Biochemist: The target is a CdiI immunity protein domain-containing protein from Actinomycetes: MGVSSVALLDQWEQVIDFVEDSYHDNIDEYMYDLSVRDGIERRLARGAEPPWVAERLAELDARFRALLLPEPVRDDRPWWQAHIPAYAGADLAASLQVWYGVTVEVR

The starting nanobody, with both chains numbered sequentially, is: QVQLQESGGGLVQPGGSLRLSCAASGRIRKRASMSWFRQAPGKEREFVAVAILASGKVFYADSVQGRFTVSRDDAKNTVYLQMNSLKPEDTAVYYCAIHQGLNLDPEPDYWGQGTQVTVSS

Structural biologist: Every structure and binding effect here is a prediction from modelling, not a measurement.

Biochemist: The first design changes the binder's CDR1, with R to M at position 29 and R to F at position 31. How does it fare?

Structural biologist: It is a far poorer predicted binder. In the starting design, our reference, R29 forms a salt bridge with target E29 and rests on Y32, while R31 pairs with target D25 and D33 and lies against F18. The variant has no reliable bound structure, plausibly because neutral side chains cannot complement this acidic patch.

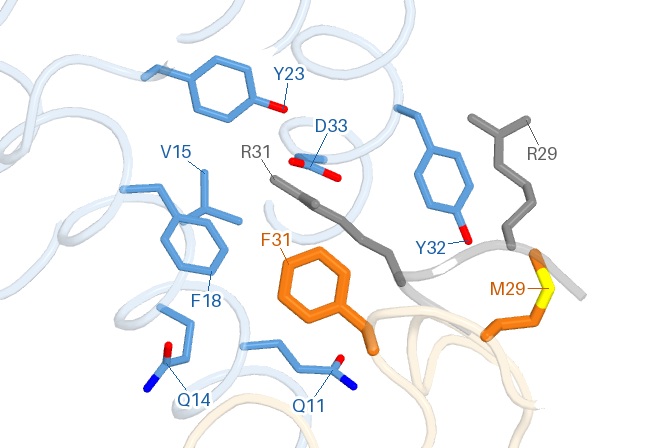
R to M at position 29 and R to F at position 31 near target F18, Y32 and D33, with old side chains gray, new ones orange and target residues blue. Dashes in these pictures mark polar contacts in a single prediction; the discussion ignores those that don't recur across predictions.

Biochemist: What about R to M at position 31, with G to A at position 101 in CDR3?

Structural biologist: That is predicted to be very harmful, and the binding mode becomes uncertain. G101 only grazes target Y32, so I suspect the loss of R31's salt bridges, though alanine could also strain the loop.

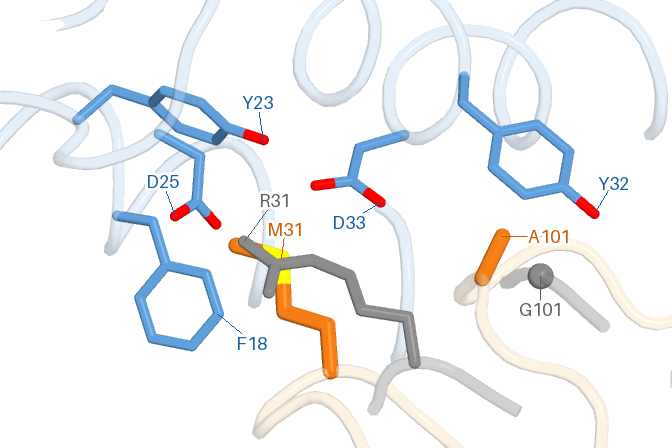
R to M at position 31 and G to A at position 101, with target D25, Y32 and D33.

Biochemist: And S to E at position 55, in CDR2?

Structural biologist: Affinity is expected to fall. The serine just brushes target Q14. Glutamate packs against it but brings a negative charge close to target D10, and repulsion probably outweighs the added contact.

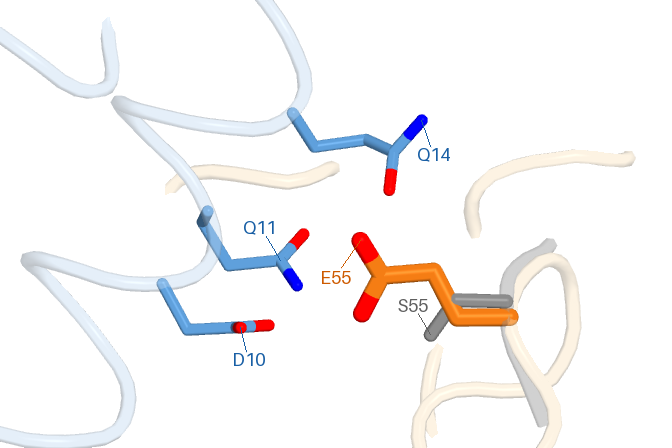
S to E at position 55, with target D10, Q11 and Q14.

Biochemist: Next door, what does A to L at position 54 do?

Structural biologist: It is predicted to be helpful, and this design becomes the reference. Alanine makes no consistent contact, whereas leucine reaches target F18, likely shielding some of that hydrophobic ring from water.

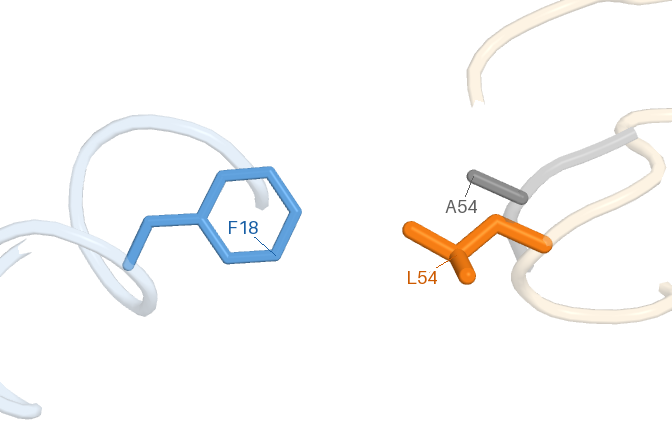
A to L at position 54, with target F18.

Biochemist: How about L to Q at position 104, in CDR3?

Structural biologist: That gives a poorer predicted binder. Leucine sits against target V3 and Q11. Glutamine keeps the V3 contact and hydrogen-bonds to Q11, but the bond apparently does not repay the cost of putting a polar group in a partly hydrophobic site.

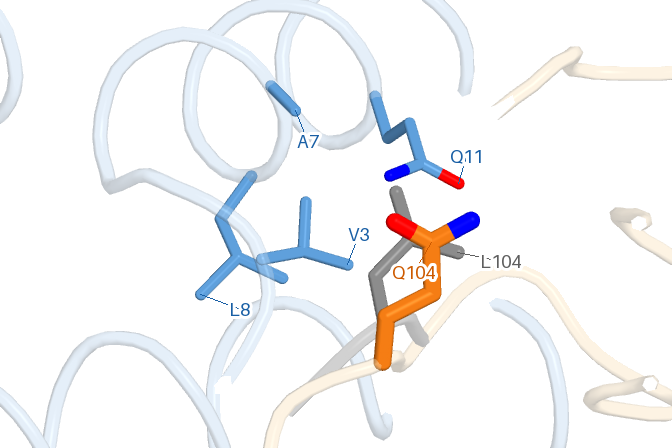
L to Q at position 104, with target V3, A7, L8 and Q11.

Biochemist: Suppose we take K to H at position 57, in CDR2, with L to F at position 104.

Structural biologist: The pair is expected to reduce affinity. Histidine replaces lysine's salt bridge to target D10 with a hydrogen bond. Phenylalanine adds target A7 and L8 to the V3 and Q11 contacts, and the backbone of binder L102 gains a hydrogen bond to Q11. Either the lost charge pair or the bulkier ring could be responsible.

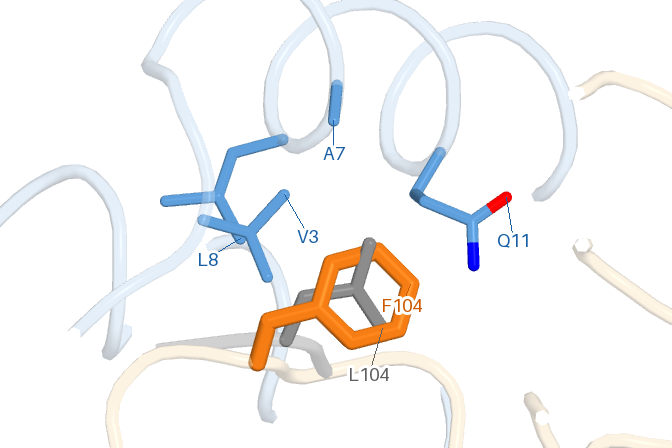
L to F at position 104, with target V3, A7, L8 and Q11.

Biochemist: What happens with I to K at position 52, in CDR2, and L to T at position 102?

Structural biologist: The design is a much poorer predicted binder, with no trustworthy pose. In the reference, I52 packs against target Q11, and L102 against D33 and V36. Both mutations give up nonpolar surface, which may matter, but their effects cannot be separated.

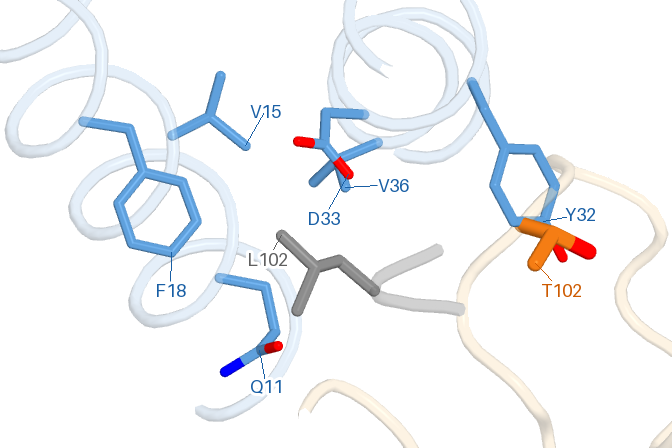
L to T at position 102, laid onto the earlier design's pose, with target Q11, D33 and V36.

Biochemist: And L to Y at position 104 alone?

Structural biologist: It is predicted to be strongly harmful. Leucine's packing on target V3 and Q11 gives way to glancing contact with L8 and Q11. The large, hydroxyl-tipped ring seems unable to settle where leucine does.

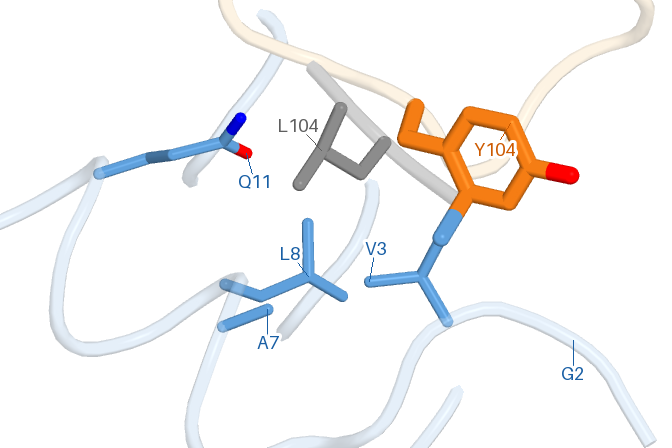
L to Y at position 104, with target V3, L8 and Q11.

Biochemist: What of N to D at position 103?

Structural biologist: This is expected to enhance affinity, and we carry it forward alongside L54. Asparagine hydrogen-bonds to the backbone of target S35. Aspartate loses that bond but still packs on S35 and V36, and it forms a salt bridge with target R42. Binder L104 also gains contact with target L8. A negative charge likely suits this arginine-rich stretch of helix.

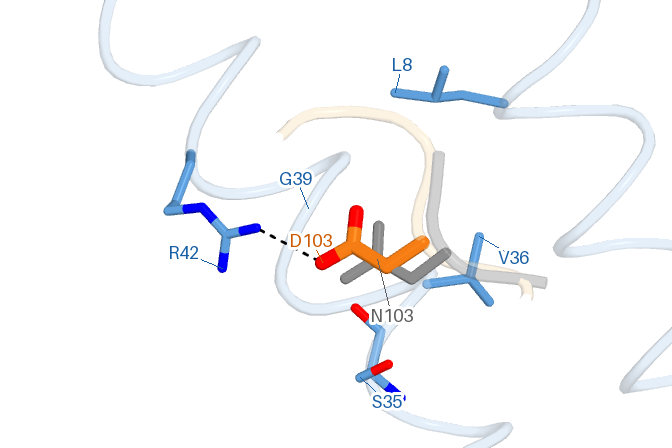
N to D at position 103, with target S35, V36 and R42.

Biochemist: Now take L to A at position 54 with D to E at position 105.

Structural biologist: The combination is predicted to be harmless but no real gain, so the reference stands. Alanine gives up target F18. D105 lies on target G39 and pairs with R42, R43 and R46; glutamate loses the R43 bridge but adds packing on L8 and R42. Binder L102 gains target V36, while L104 loses L8. These shifts may cancel.

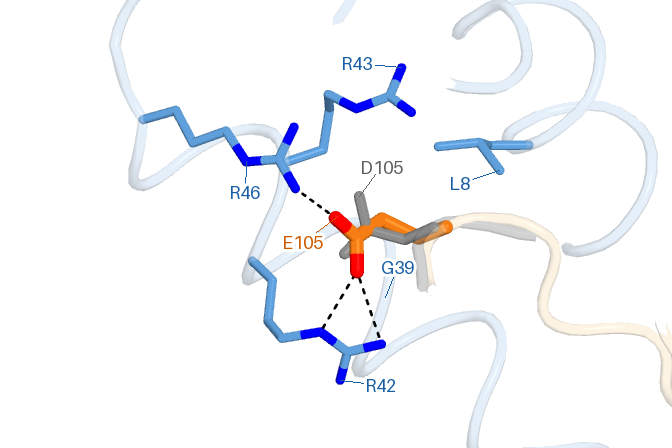
D to E at position 105, with target L8, R42, R43 and R46.

Biochemist: What does R to S at position 31 do by itself?

Structural biologist: It is expected to reduce affinity sharply. Serine only skims target Y32 and D33, losing the salt bridges to D25 and D33 and the packing on F18. This isolates R31, whose charge and reach both probably count.

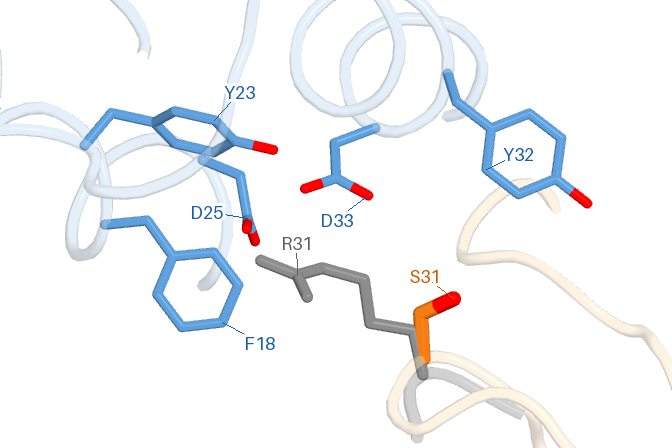
R to S at position 31, with target F18, D25, Y32 and D33.

Biochemist: How about I to H at position 52 with D to L at position 105?

Structural biologist: Together they are predicted to be very harmful, leaving no dependable model of the complex. Leucine cannot pair with the target arginines as D105 does, and histidine may fit poorly where I52 meets target Q11. Either could contribute.

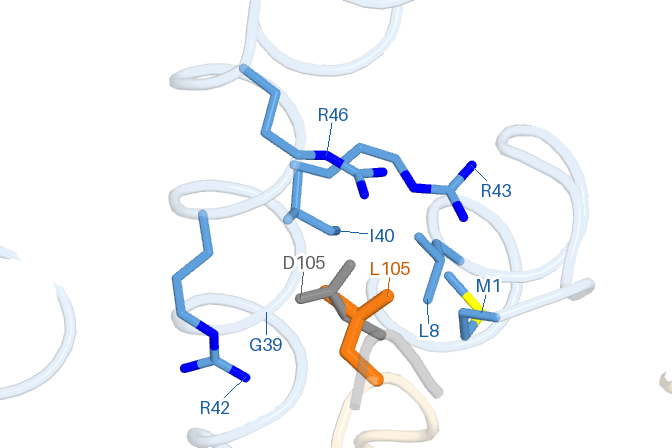
D to L at position 105, with target G39, R42, R43 and R46.

Biochemist: With D103 now in place, how does L to Y at position 104 fare?

Structural biologist: Again we get a far poorer predicted binder. Leucine here packs on target V3 and L8, while the tyrosine version has no convincing pose. The mismatch appears to persist across both backgrounds.

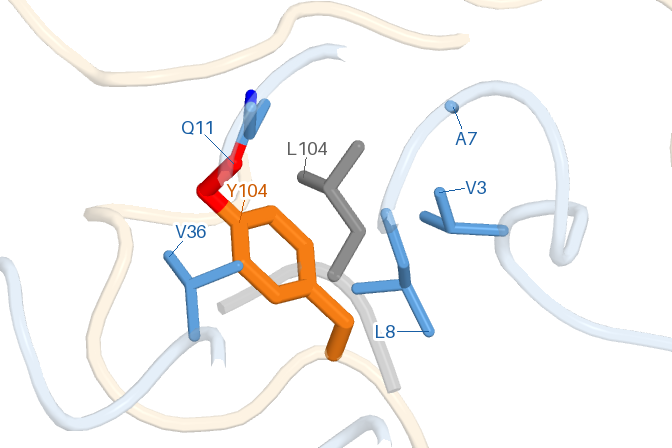
L to Y at position 104, with target V3, A7, L8 and Q11.

Biochemist: And I to E at position 52?

Structural biologist: A large drop in affinity is expected, and the binding mode is unresolved. Isoleucine's nonpolar packing against target Q11 is exchanged for a charge that may be costly to bury, especially with target D10 nearby.

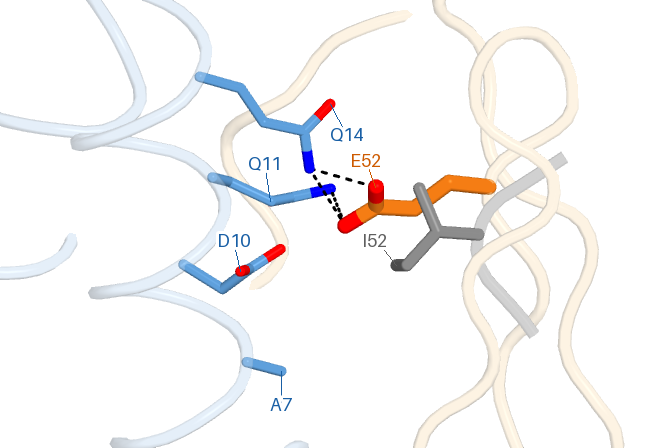
I to E at position 52, with target D10, Q11 and Q14.

Biochemist: What about I to P at position 52 with D to E at position 103?

Structural biologist: That is a better predicted binder and our new reference. Proline keeps the packing on target Q11, and glutamate keeps S35, V36 and the R42 salt bridge. Binder L102 gains a backbone hydrogen bond to Q11, while binder K30 loses its salt bridge to target D25. Proline might stiffen CDR2, but the contacts do not clearly explain the gain or single out either mutation.

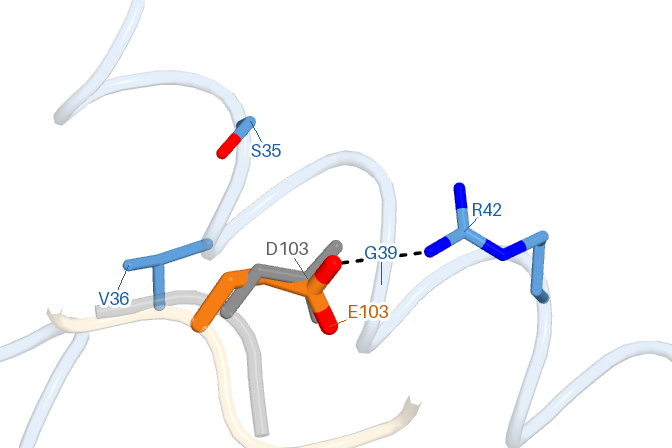
D to E at position 103, with target S35, V36 and R42.

Biochemist: Consider Q to E at position 100 with L to F at position 102, both in CDR3.

Structural biologist: They are predicted to be severely harmful as a pair. Position 100 goes from slight contact with target Y32 to a backbone hydrogen bond with it. Phenylalanine retains leucine's contacts with target Q11 and D33 and adds V15, F18 and V36. Those gains do not explain the result, though the new negative charge may be unwelcome near the target's acidic patch.

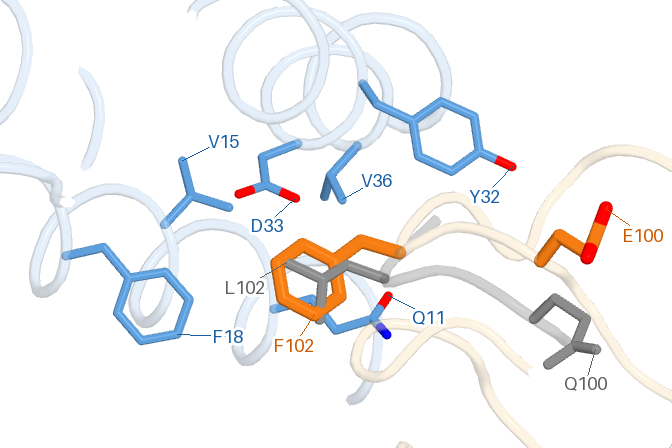
Q to E at position 100 and L to F at position 102, with target V15, F18, Y32 and D33.

Biochemist: And L to F at position 102 with E to D at position 103?

Structural biologist: This pair is expected to enhance affinity, and the design becomes the reference. Phenylalanine loses the backbone hydrogen bond to target Q11 but spreads across Q11, Q14, V15, F18, D33 and V36. Aspartate preserves the S35, V36 and R42 contacts. The ring plausibly fills a largely hydrophobic patch, which casts suspicion on E100 in the previous design, although position 103 differs too.

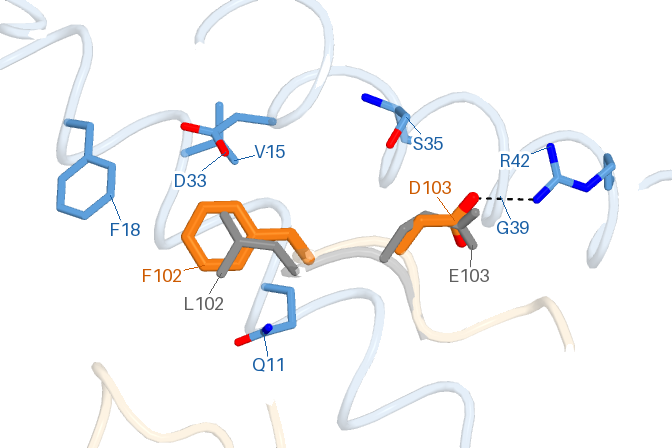
L to F at position 102 and E to D at position 103, with target V15, F18, S35 and R42.

Biochemist: What does L to G at position 54 do?

Structural biologist: It makes a much poorer predicted binder. Glycine loses target F18 and hardly reaches Q14. Binder R31 picks up F18, but binder F47 loses target S4 and L104 loses A7. Since alanine is tolerated in earlier designs, added backbone flexibility may matter as well as the missing packing.

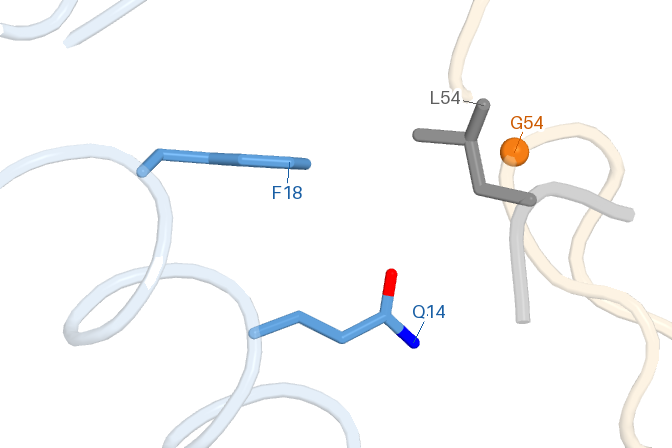
L to G at position 54, with target Q14 and F18.

Biochemist: Which design comes out best overall?

Structural biologist: The one carrying P52, L54, F102 and D103, a far better predicted binder than the start, with a confidently modelled interface: QVQLQESGGGLVQPGGSLRLSCAASGRIRKRASMSWFRQAPGKEREFVAVAPLLSGKVFYADSVQGRFTVSRDDAKNTVYLQMNSLKPEDTAVYYCAIHQGFDLDPEPDYWGQGTQVTVSS

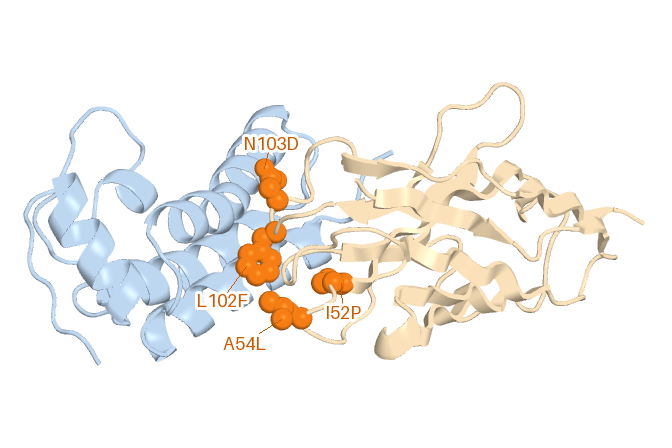
The final complex, with the target pale blue, the binder pale orange and side chains that differ from the start as orange spheres.

Biochemist: So what does this target want from a binder?

Structural biologist: The predictions favor matching charges around a nonpolar core. Binder R31 pairs with target D25 and D33, supported by R29 at E29 and K30 at D25, while K57 meets D10. Acidic side chains at binder positions 103 and 105 face the target's R42, R43 and R46.

For packing, they favor leucine at 54 against target F18, phenylalanine at 102 across V15, F18 and V36, leucine at 104 against V3, A7 and L8, and proline or isoleucine at 52 against Q11. Binder F47, V50 and F59 cover the target's N-terminal region, though no mutation probes them.

They argue against losing R31, and against glutamate at 52 or 55, glycine at 54, and glutamine or tyrosine at 104. Glutamate at 100 and leucine at 105 are suspect too, but appear only alongside other mutations.